# Interface mutations in a nanobody directed at ribosomal protein uS17

The surface covered by this nanobody is made mostly of β-strands, on which valine, isoleucine, methionine and leucine side chains lie among polar and charged residues, many of them basic. It belongs to the small ribosomal subunit protein uS17 of Aquifex aeolicus. All structures and outcomes described here are computed predictions, and none has been measured in the laboratory.

Target sequence: MTEQKQQKKWHEKRKHLVGVVVSDKMDKTVVVKVDRKVPHPIYGKHIIKSKKYHAHDEHNECRVGDIVMIRETRPLSKTKRWVVVKILQRARRPEEEIQKQQEGQEQ

Starting nanobody sequence: EVQLQASGGGLVQAGGSLRLSCAASRSIDNFTFSGWYRQAPGKQRELVASILITGKTSYPDSVKGRFAISRDNAENTVYLQMNSLKPEDTAVYYCNTIGEYANEFWGQGTQVTVSS

This is the structural model for those sequences.
Amino acid sequence: MTEQKQQKKWHEKRKHLVGVVVSDKMDKTVVVKVDRKVPHPIYGKHIIKSKKYHAHDEHNECRVGDIVMIRETRPLSKTKRWVVVKILQRARRPEEEIQKQQEGQEQ
Amino acid sequence: EVQLQASGGGLVQAGGSLRLSCAASRSIDNFTFSGWYRQAPGKQRELVASILITGKTSYPDSVKGRFAISRDNAENTVYLQMNSLKPEDTAVYYCNTIGEYANEFWGQGTQVTVSS
């Protein structure tokens, strides 16, 4: 009972971040860019600072441009310590354009 | 704790416009994501507009070109401009903001009814 409560508290404290998928070329892995406002080191006024995270995407559902929520998890590899838990918004998908290219009508 | 107050809903004829407001009880400067969701009876809640801390906006195809999200950090308010409204836009609209570590805040809903 105490161990189950401690495990639940630990999972509830796991960090979640929101970012944009910038790469979907790897199997079951996406790169997510997370932007933050931080104080400028000299002026103290805020600037945007970005960081990229490797996140697990079990079903390869994420595409470049999607807005996703990622959760901190146990390391899955050297660089993959996050998992995609939610796609908040899908990017527009030019599926008609992709089908045209696959049909080989454009050169 | 951040409190969000959504307002601006109402009854409007098809083709009309409404502007929703989501006022925050404190600064929204550090919110990484703000969004407007809607839920019609018996349907799943769906995201209809989002704006990131960078100012990037995104919309699903169902509302693109008709809806516009914006934020005013000086007023701590997120807006949704809804134009060319259709009866299928009838729903309760909710605003949401997500802080740096995904601490999520939700406003109460505001009813939007579009009559034909």

Residues are numbered sequentially along each chain, without an antibody numbering scheme, and belong to the binder unless assigned to the target. Each candidate is made from the best design so far, called the incumbent.

In the starting model, Phe33 of the first binding loop, CDR1, rests on target Val18, Ile67 and Leu88. CDR2 reaches target Asp35, Lys37, Ile67 and Gln89. In CDR3, Ile98 lies against target Val18 and Met69, while Glu100 forms a salt bridge with target Arg36.

## CDR2 and the polar rim

Candidate 1 changes isoleucine 53 to threonine, serine 58 to glutamate and glutamate 104 to glutamine. With these in place, predicted binding falls. Ile53 packs against target Asp35 and Lys37, which the smaller threonine only grazes. Glu58 lies against target Ile67 and Gln89 but lacks the backbone hydrogen bond that Ser58 makes to the latter, and position 104 remains peripheral. Either CDR2 loss could contribute.

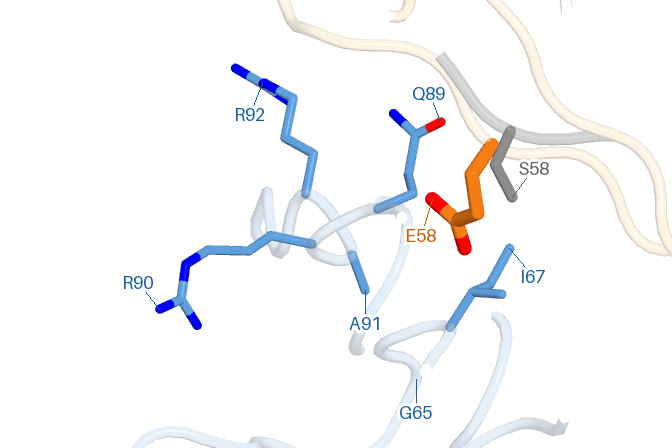
Serine 58 to glutamate near target Ile67, Gln89 and Arg92, with the old side chain gray, the new one orange and target residues blue. Each close-up shows one of several predicted models, with close polar atoms joined by dashes; the discussion ignores those that don't recur across predictions.

With asparagine 30 to aspartate, leucine 52 to phenylalanine and tyrosine 59 to isoleucine, the modelled association of candidate 2 seems to deteriorate. Phe52 meets target Ile67 as leucine does, and Asp29 gains a salt bridge to target Lys37, which position 30 still only brushes. However, position 59 loses its light contact with target Gln89 and Ser58 stops packing there, which may outweigh the new charge pair.

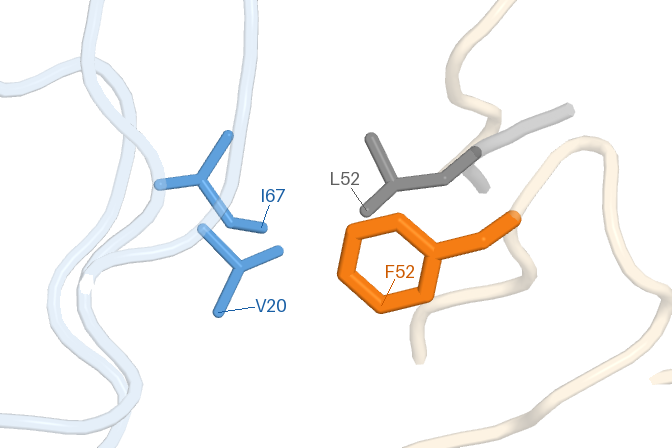
Leucine 52 to phenylalanine beside target Val20 and Ile67.

Candidate 3 combines serine 50 to isoleucine, isoleucine 53 to tyrosine, lysine 56 to isoleucine and tyrosine 59 to threonine. Relative to the incumbent, it is predicted to bind far worse. It cannot be placed reliably on the target, so its contacts are unknown. An isoleucine side chain cannot reproduce the hydrogen bond from Ser50 to target Gln89, one possible cause among several.

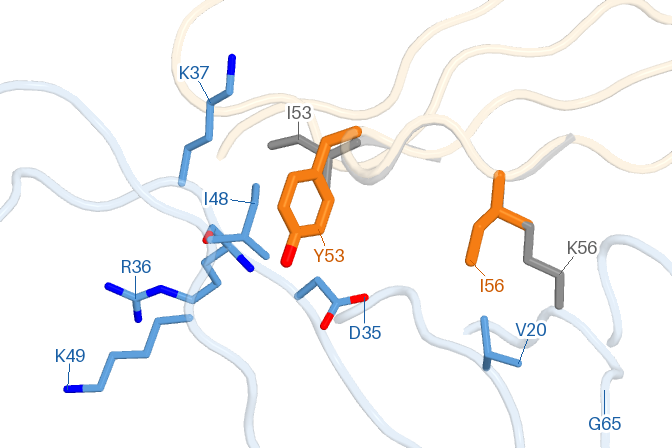
Isoleucine 53 to tyrosine and lysine 56 to isoleucine, laid onto the earlier pose near target Asp35, Lys37 and Gly65.

## CDR1 and CDR3 around target Val18

After threonine 32 to leucine, candidate 4 is expected to hold the target more loosely than the incumbent does. Leucine settles against target Val18, which threonine scarcely reaches, but Ile53 loses its packing on target Asp35. A closer fit in CDR1 may come at the expense of CDR2.

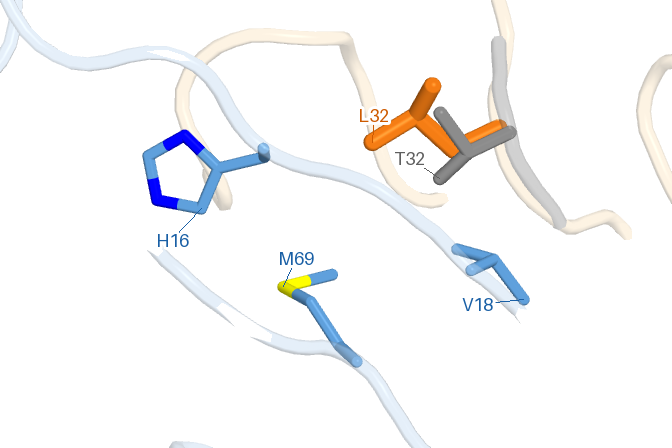
Threonine 32 to leucine near target His16, Val18 and Met69, with the old binder laid onto the new pose.

Candidate 5 repeats threonine 32 to leucine and adds glycine 99 to aspartate and asparagine 103 to glycine. With all three in place, computed binding rises, and this becomes the incumbent. Leu32 covers target Leu17 and Val18, while positions 99 and 103 now brush target His16. Ile98 gains target Leu88, and Glu100 adds packing and a salt bridge with target Lys15, although Phe33, Ile53 and Ser58 each give up some packing. Since Leu32 alone is unfavorable, at least one CDR3 mutation appears necessary, perhaps to reseat that loop.

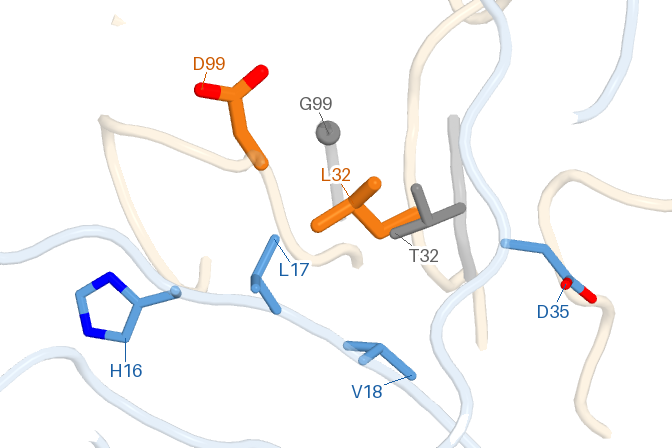
Threonine 32 to leucine and glycine 99 to aspartate with target His16, Leu17 and Val18.

With leucine 32 to tryptophan, phenylalanine 33 to glutamate and threonine 54 to proline, the predicted association of candidate 6 deteriorates sharply. No dependable bound arrangement emerges. Glutamate would put a charge where Phe33 covers target Val18 and Leu88, a likely penalty. Tryptophan might also crowd target Leu17, and proline might distort the loop where Thr54 meets target Asp35 and Ile48.

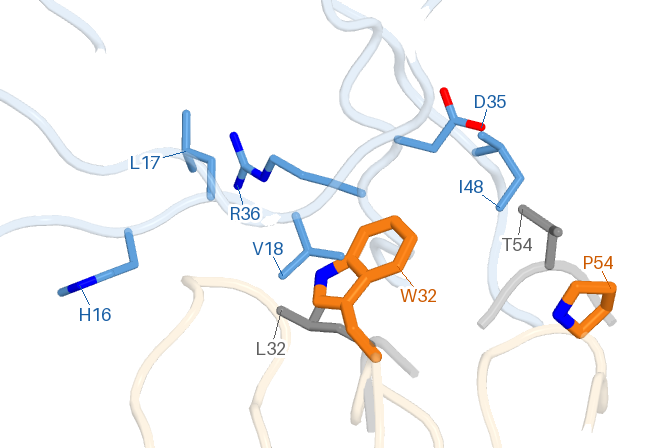
Leucine 32 to tryptophan and threonine 54 to proline with target Leu17, Val18, Asp35 and Ile48.

Candidate 7 carries leucine 32 to isoleucine, phenylalanine 33 to tyrosine and glycine 103 to threonine. Compared with the incumbent, it probably binds far worse, according to the model. Ile32 keeps target Val18 but loses Leu17, Tyr33 trades target Val18 for Ile67, and Thr103 makes no lasting contact. The binder shifts, and Glu100 loses its links to target Lys15 and the His16 backbone. Modest chemical changes can apparently combine to displace an interface.

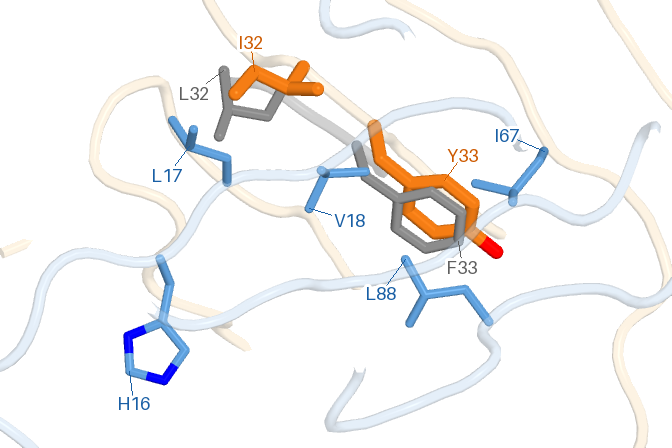
Leucine 32 to isoleucine and phenylalanine 33 to tyrosine among target Leu17, Val18, Ile67 and Leu88.

After isoleucine 98 to leucine, candidate 8 has a looser predicted hold than the incumbent. Both isomers contact target Val18 and Met69, but leucine leans on target His16 in place of Leu88. Because size and hydrophobicity hardly change, side-chain shape seems to matter here.

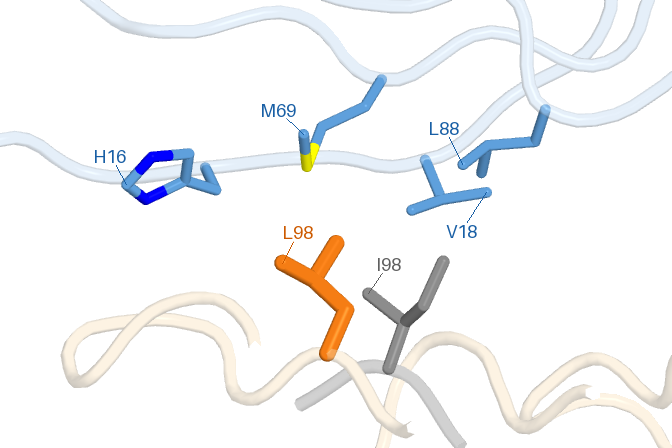
Isoleucine 98 to leucine among target His16, Val18, Met69 and Leu88.

## The hydrophobic patch and its margins

Candidate 9 changes aspartate 29 to arginine, serine 58 to asparagine and aspartate 99 to isoleucine. With these in place, predicted binding stays about level, and the incumbent is retained. Position 29 remains clear of the target, position 58 still skims target Ile67 and Gln89, and position 99 still skims target His16. Such marginal contact may explain the tolerance of large changes in charge.

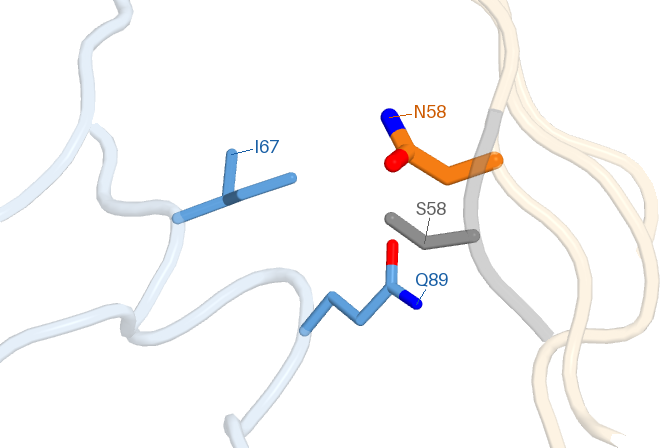
Serine 58 to asparagine beside target Ile67 and Gln89.

With aspartate 29 to glutamate, serine 34 to asparagine, threonine 54 to serine and serine 58 to asparagine, the modelled association of candidate 10 seems to improve. All four are carried forward. The longer Glu29 just reaches the oppositely charged target Lys37, and Asn58 closes onto target Ile67. Ser54 preserves the packing on target Asp35 and Ile48, while position 34 stays out of contact. No single mutation can be credited, and Asn58 also occurs in the neutral candidate 9.

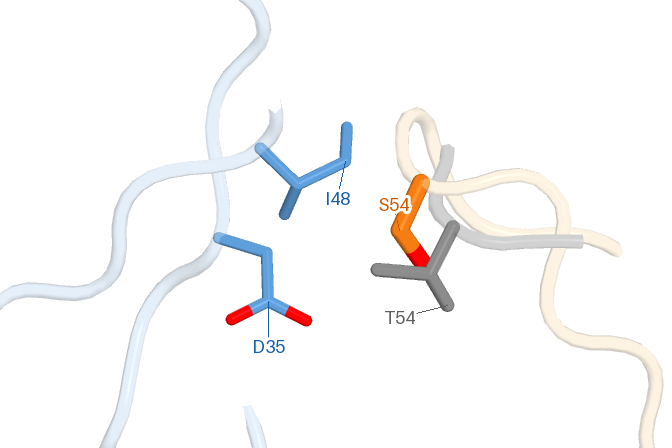
Threonine 54 to serine beside target Asp35 and Ile48.

Candidate 11 introduces isoleucine 98 to asparagine, aspartate 99 to tyrosine and glycine 103 to alanine. Relative to the new incumbent, it is predicted to bind far worse. Asn98 retains target Met69 but releases Val18 and Leu88. Tyr99 still grazes target His16, whereas Ala103 no longer does, and Glu100 loses a hydrogen bond there. A polar residue on the hydrophobic patch is a plausible cause, and a new hydrogen bond from Glu29 to target His46 does not compensate.

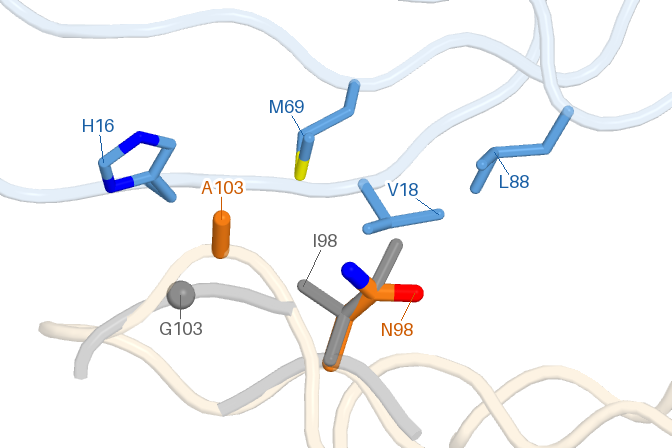
Isoleucine 98 to asparagine and glycine 103 to alanine with target His16, Val18, Met69 and Leu88.

After leucine 32 to glutamine, serine 50 to threonine, aspartate 99 to arginine and tyrosine 101 to tryptophan, candidate 12 is expected to hold on about as tightly as the incumbent, which stays. Gln32 still covers target Leu17 and Val18 and adds hydrogen bonds to the target backbone at Val18 and Asp35. Thr50 keeps the bond to target Gln89, and Arg99 remains marginal. Trp101 stays on target Lys15 and pairs with the target His16 backbone, while Glu100 loses that pairing and its contacts with target Lys15. Gains and losses appear to cancel.

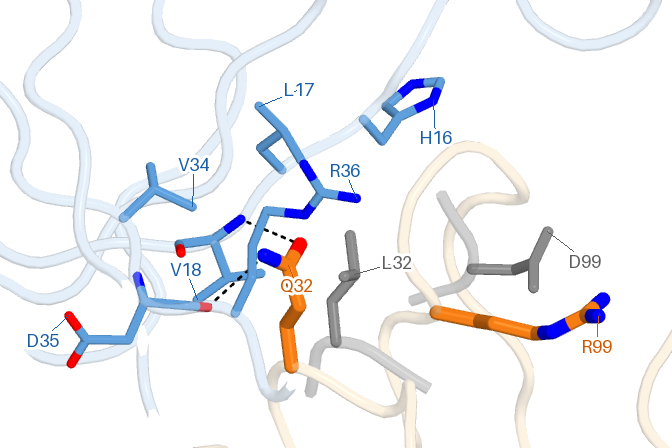
Leucine 32 to glutamine and aspartate 99 to arginine near target His16, Leu17, Val18 and Asp35.

With tyrosine 59 to glycine in place, computed binding is essentially unchanged, and candidate 13 is not adopted. Either residue makes only glancing contact with target Gln89, suggesting that the aromatic ring contributes little to the interface.

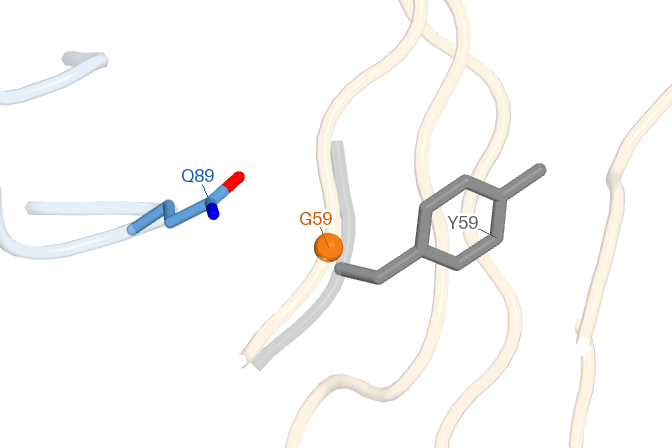
Tyrosine 59 to glycine beside target Gln89.

With phenylalanine 33 to valine, the predicted association of candidate 14 deteriorates greatly. The phenyl ring spans target Val18 and Leu88, whereas valine reaches only the former, and the hydrogen bond from Ser50 to target Gln89 also disappears. This isolated mutation suggests that position 33 needs reach as well as hydrophobicity.

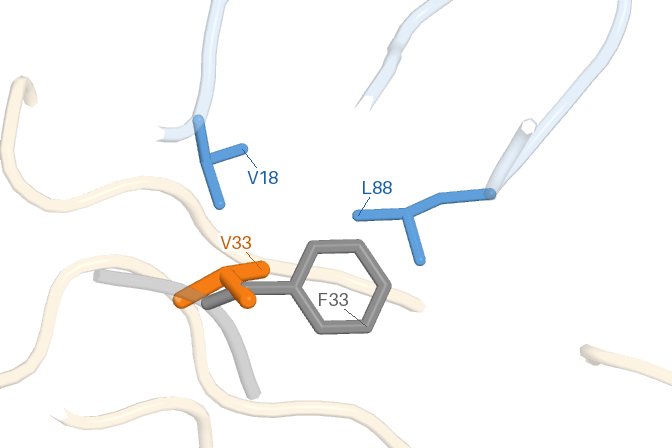
Phenylalanine 33 to valine with target Val18 and Leu88.

## CDR2 and CDR3 near the basic residues

Candidate 15 combines isoleucine 53 to leucine, tyrosine 101 to threonine, glycine 103 to glutamine and glutamate 104 to aspartate. Against the incumbent, it is modelled as binding far worse. Leu53 still rests on target Lys37, but Thr101 leaves target Lys15, Gln103 leaves target His16, and the shorter Asp104 loses the salt bridge to target Lys86. Leu32, Phe33 and Glu100 also shed packing, so the damage appears widely distributed.

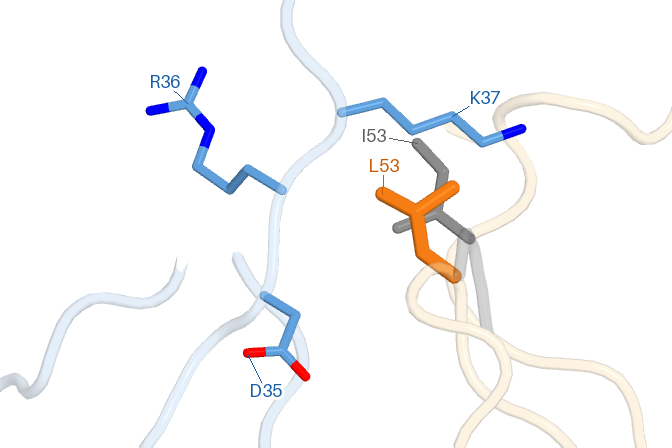
Isoleucine 53 to leucine beside target Asp35, Arg36 and Lys37.

After isoleucine 53 to glutamine, candidate 16 is predicted to grip the target more tightly than the incumbent and replaces it. Packing against target Lys37 gives way to a hydrogen bond with that residue's backbone. A long side chain ending in an amide probably suits this spot because it can satisfy an accessible main-chain group, which isoleucine cannot.

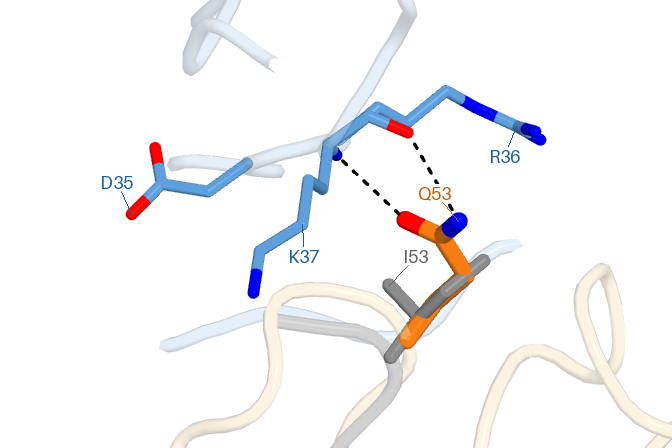
Isoleucine 53 to glutamine beside target Asp35, Arg36 and Lys37.

Candidate 17 changes leucine 32 to phenylalanine, leucine 52 to lysine, aspartate 99 to glutamate and glutamate 100 to tyrosine. With these in place, predicted binding falls steeply. The complex is too uncertain for new contacts to be assigned. Tyrosine cannot replace the salt bridges from Glu100 to target Lys15 and Arg36, and Lys52 would bring a charge near target Val18 and Ile67. Either could contribute.

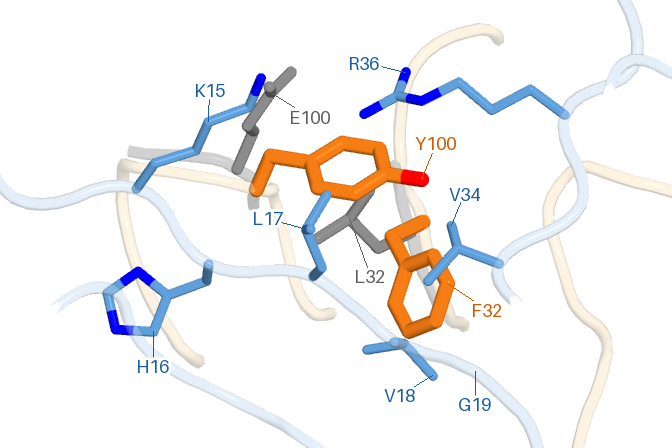
Glutamate 100 to tyrosine and leucine 32 to phenylalanine, laid onto the earlier pose near target Lys15, His16, Val18 and Arg36.

With leucine 52 to valine, the modelled association of candidate 18 seems to weaken. Leucine lightly contacts target Val18 and Ile67, and the shorter valine loses the latter. Gln53 gains packing on target Lys37 while Ser54 loses it on target Asp35, so Leu52 may help position the rest of CDR2.

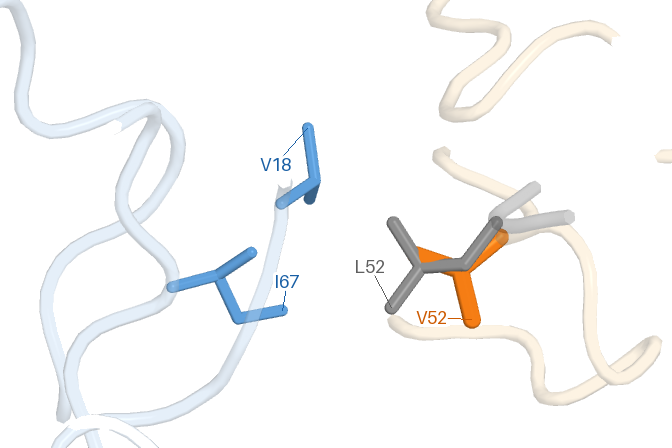
Leucine 52 to valine beside target Val18 and Ile67.

## The interface as a whole

The best design overall is candidate 16, which has a confidently modelled interface and is predicted to bind far better than the starting nanobody. It carries Leu32, Asp99 and Gly103 from candidate 5, Glu29, Asn34, Ser54 and Asn58 from candidate 10, and its own Gln53.

Final nanobody sequence: EVQLQASGGGLVQAGGSLRLSCAASRSIENFLFNGWYRQAPGKQRELVASILQSGKTNYPDSVKGRFAISRDNAENTVYLQMNSLKPEDTAVYYCNTIDEYAGEFWGQGTQVTVSS

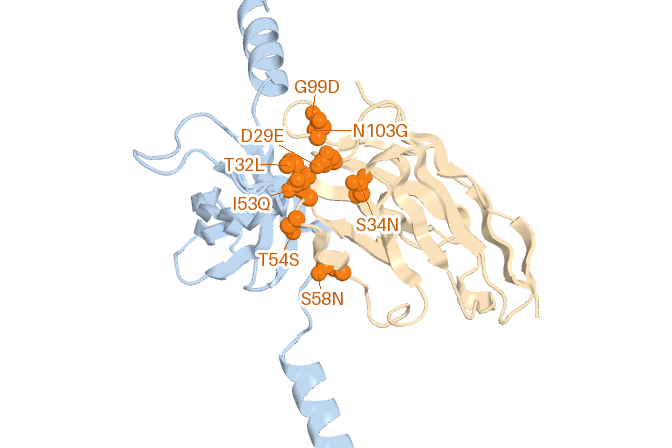
The final complex, with the target pale blue, the binder pale orange and side chains that differ from the start as orange spheres.

The predictions favor a closely fitted hydrophobic center, with phenylalanine at 33 spanning target Val18 and Leu88, and isoleucine at 98 covering both along with target Met69. Leucine is preferred to valine at 52, and glutamine to isoleucine at 53, where it bonds to the target backbone. Single mutations support each of these preferences.

The surrounding preferences rest on contacts and combined mutations and are less certain. The favored design meets basic residues with acidic ones, pairing Glu100 with target Lys15 and Arg36, Glu104 with target Lys86, and framework Asp61 with target Arg92. A small hydroxyl side chain at 50 suits target Gln89, and an aromatic residue at 101 suits target Lys15. Leucine or glutamine is accommodated at 32 in designs with glycine at 103, while positions 29, 59 and 99 appear permissive.

The predictions disfavor shrinking Phe33, changing the branching of Ile98 or shortening Leu52. More tentatively, they also argue against polar residues on the hydrophobic patch, larger residues at 103, and mutations that remove the CDR3 salt bridges without supplying other contacts.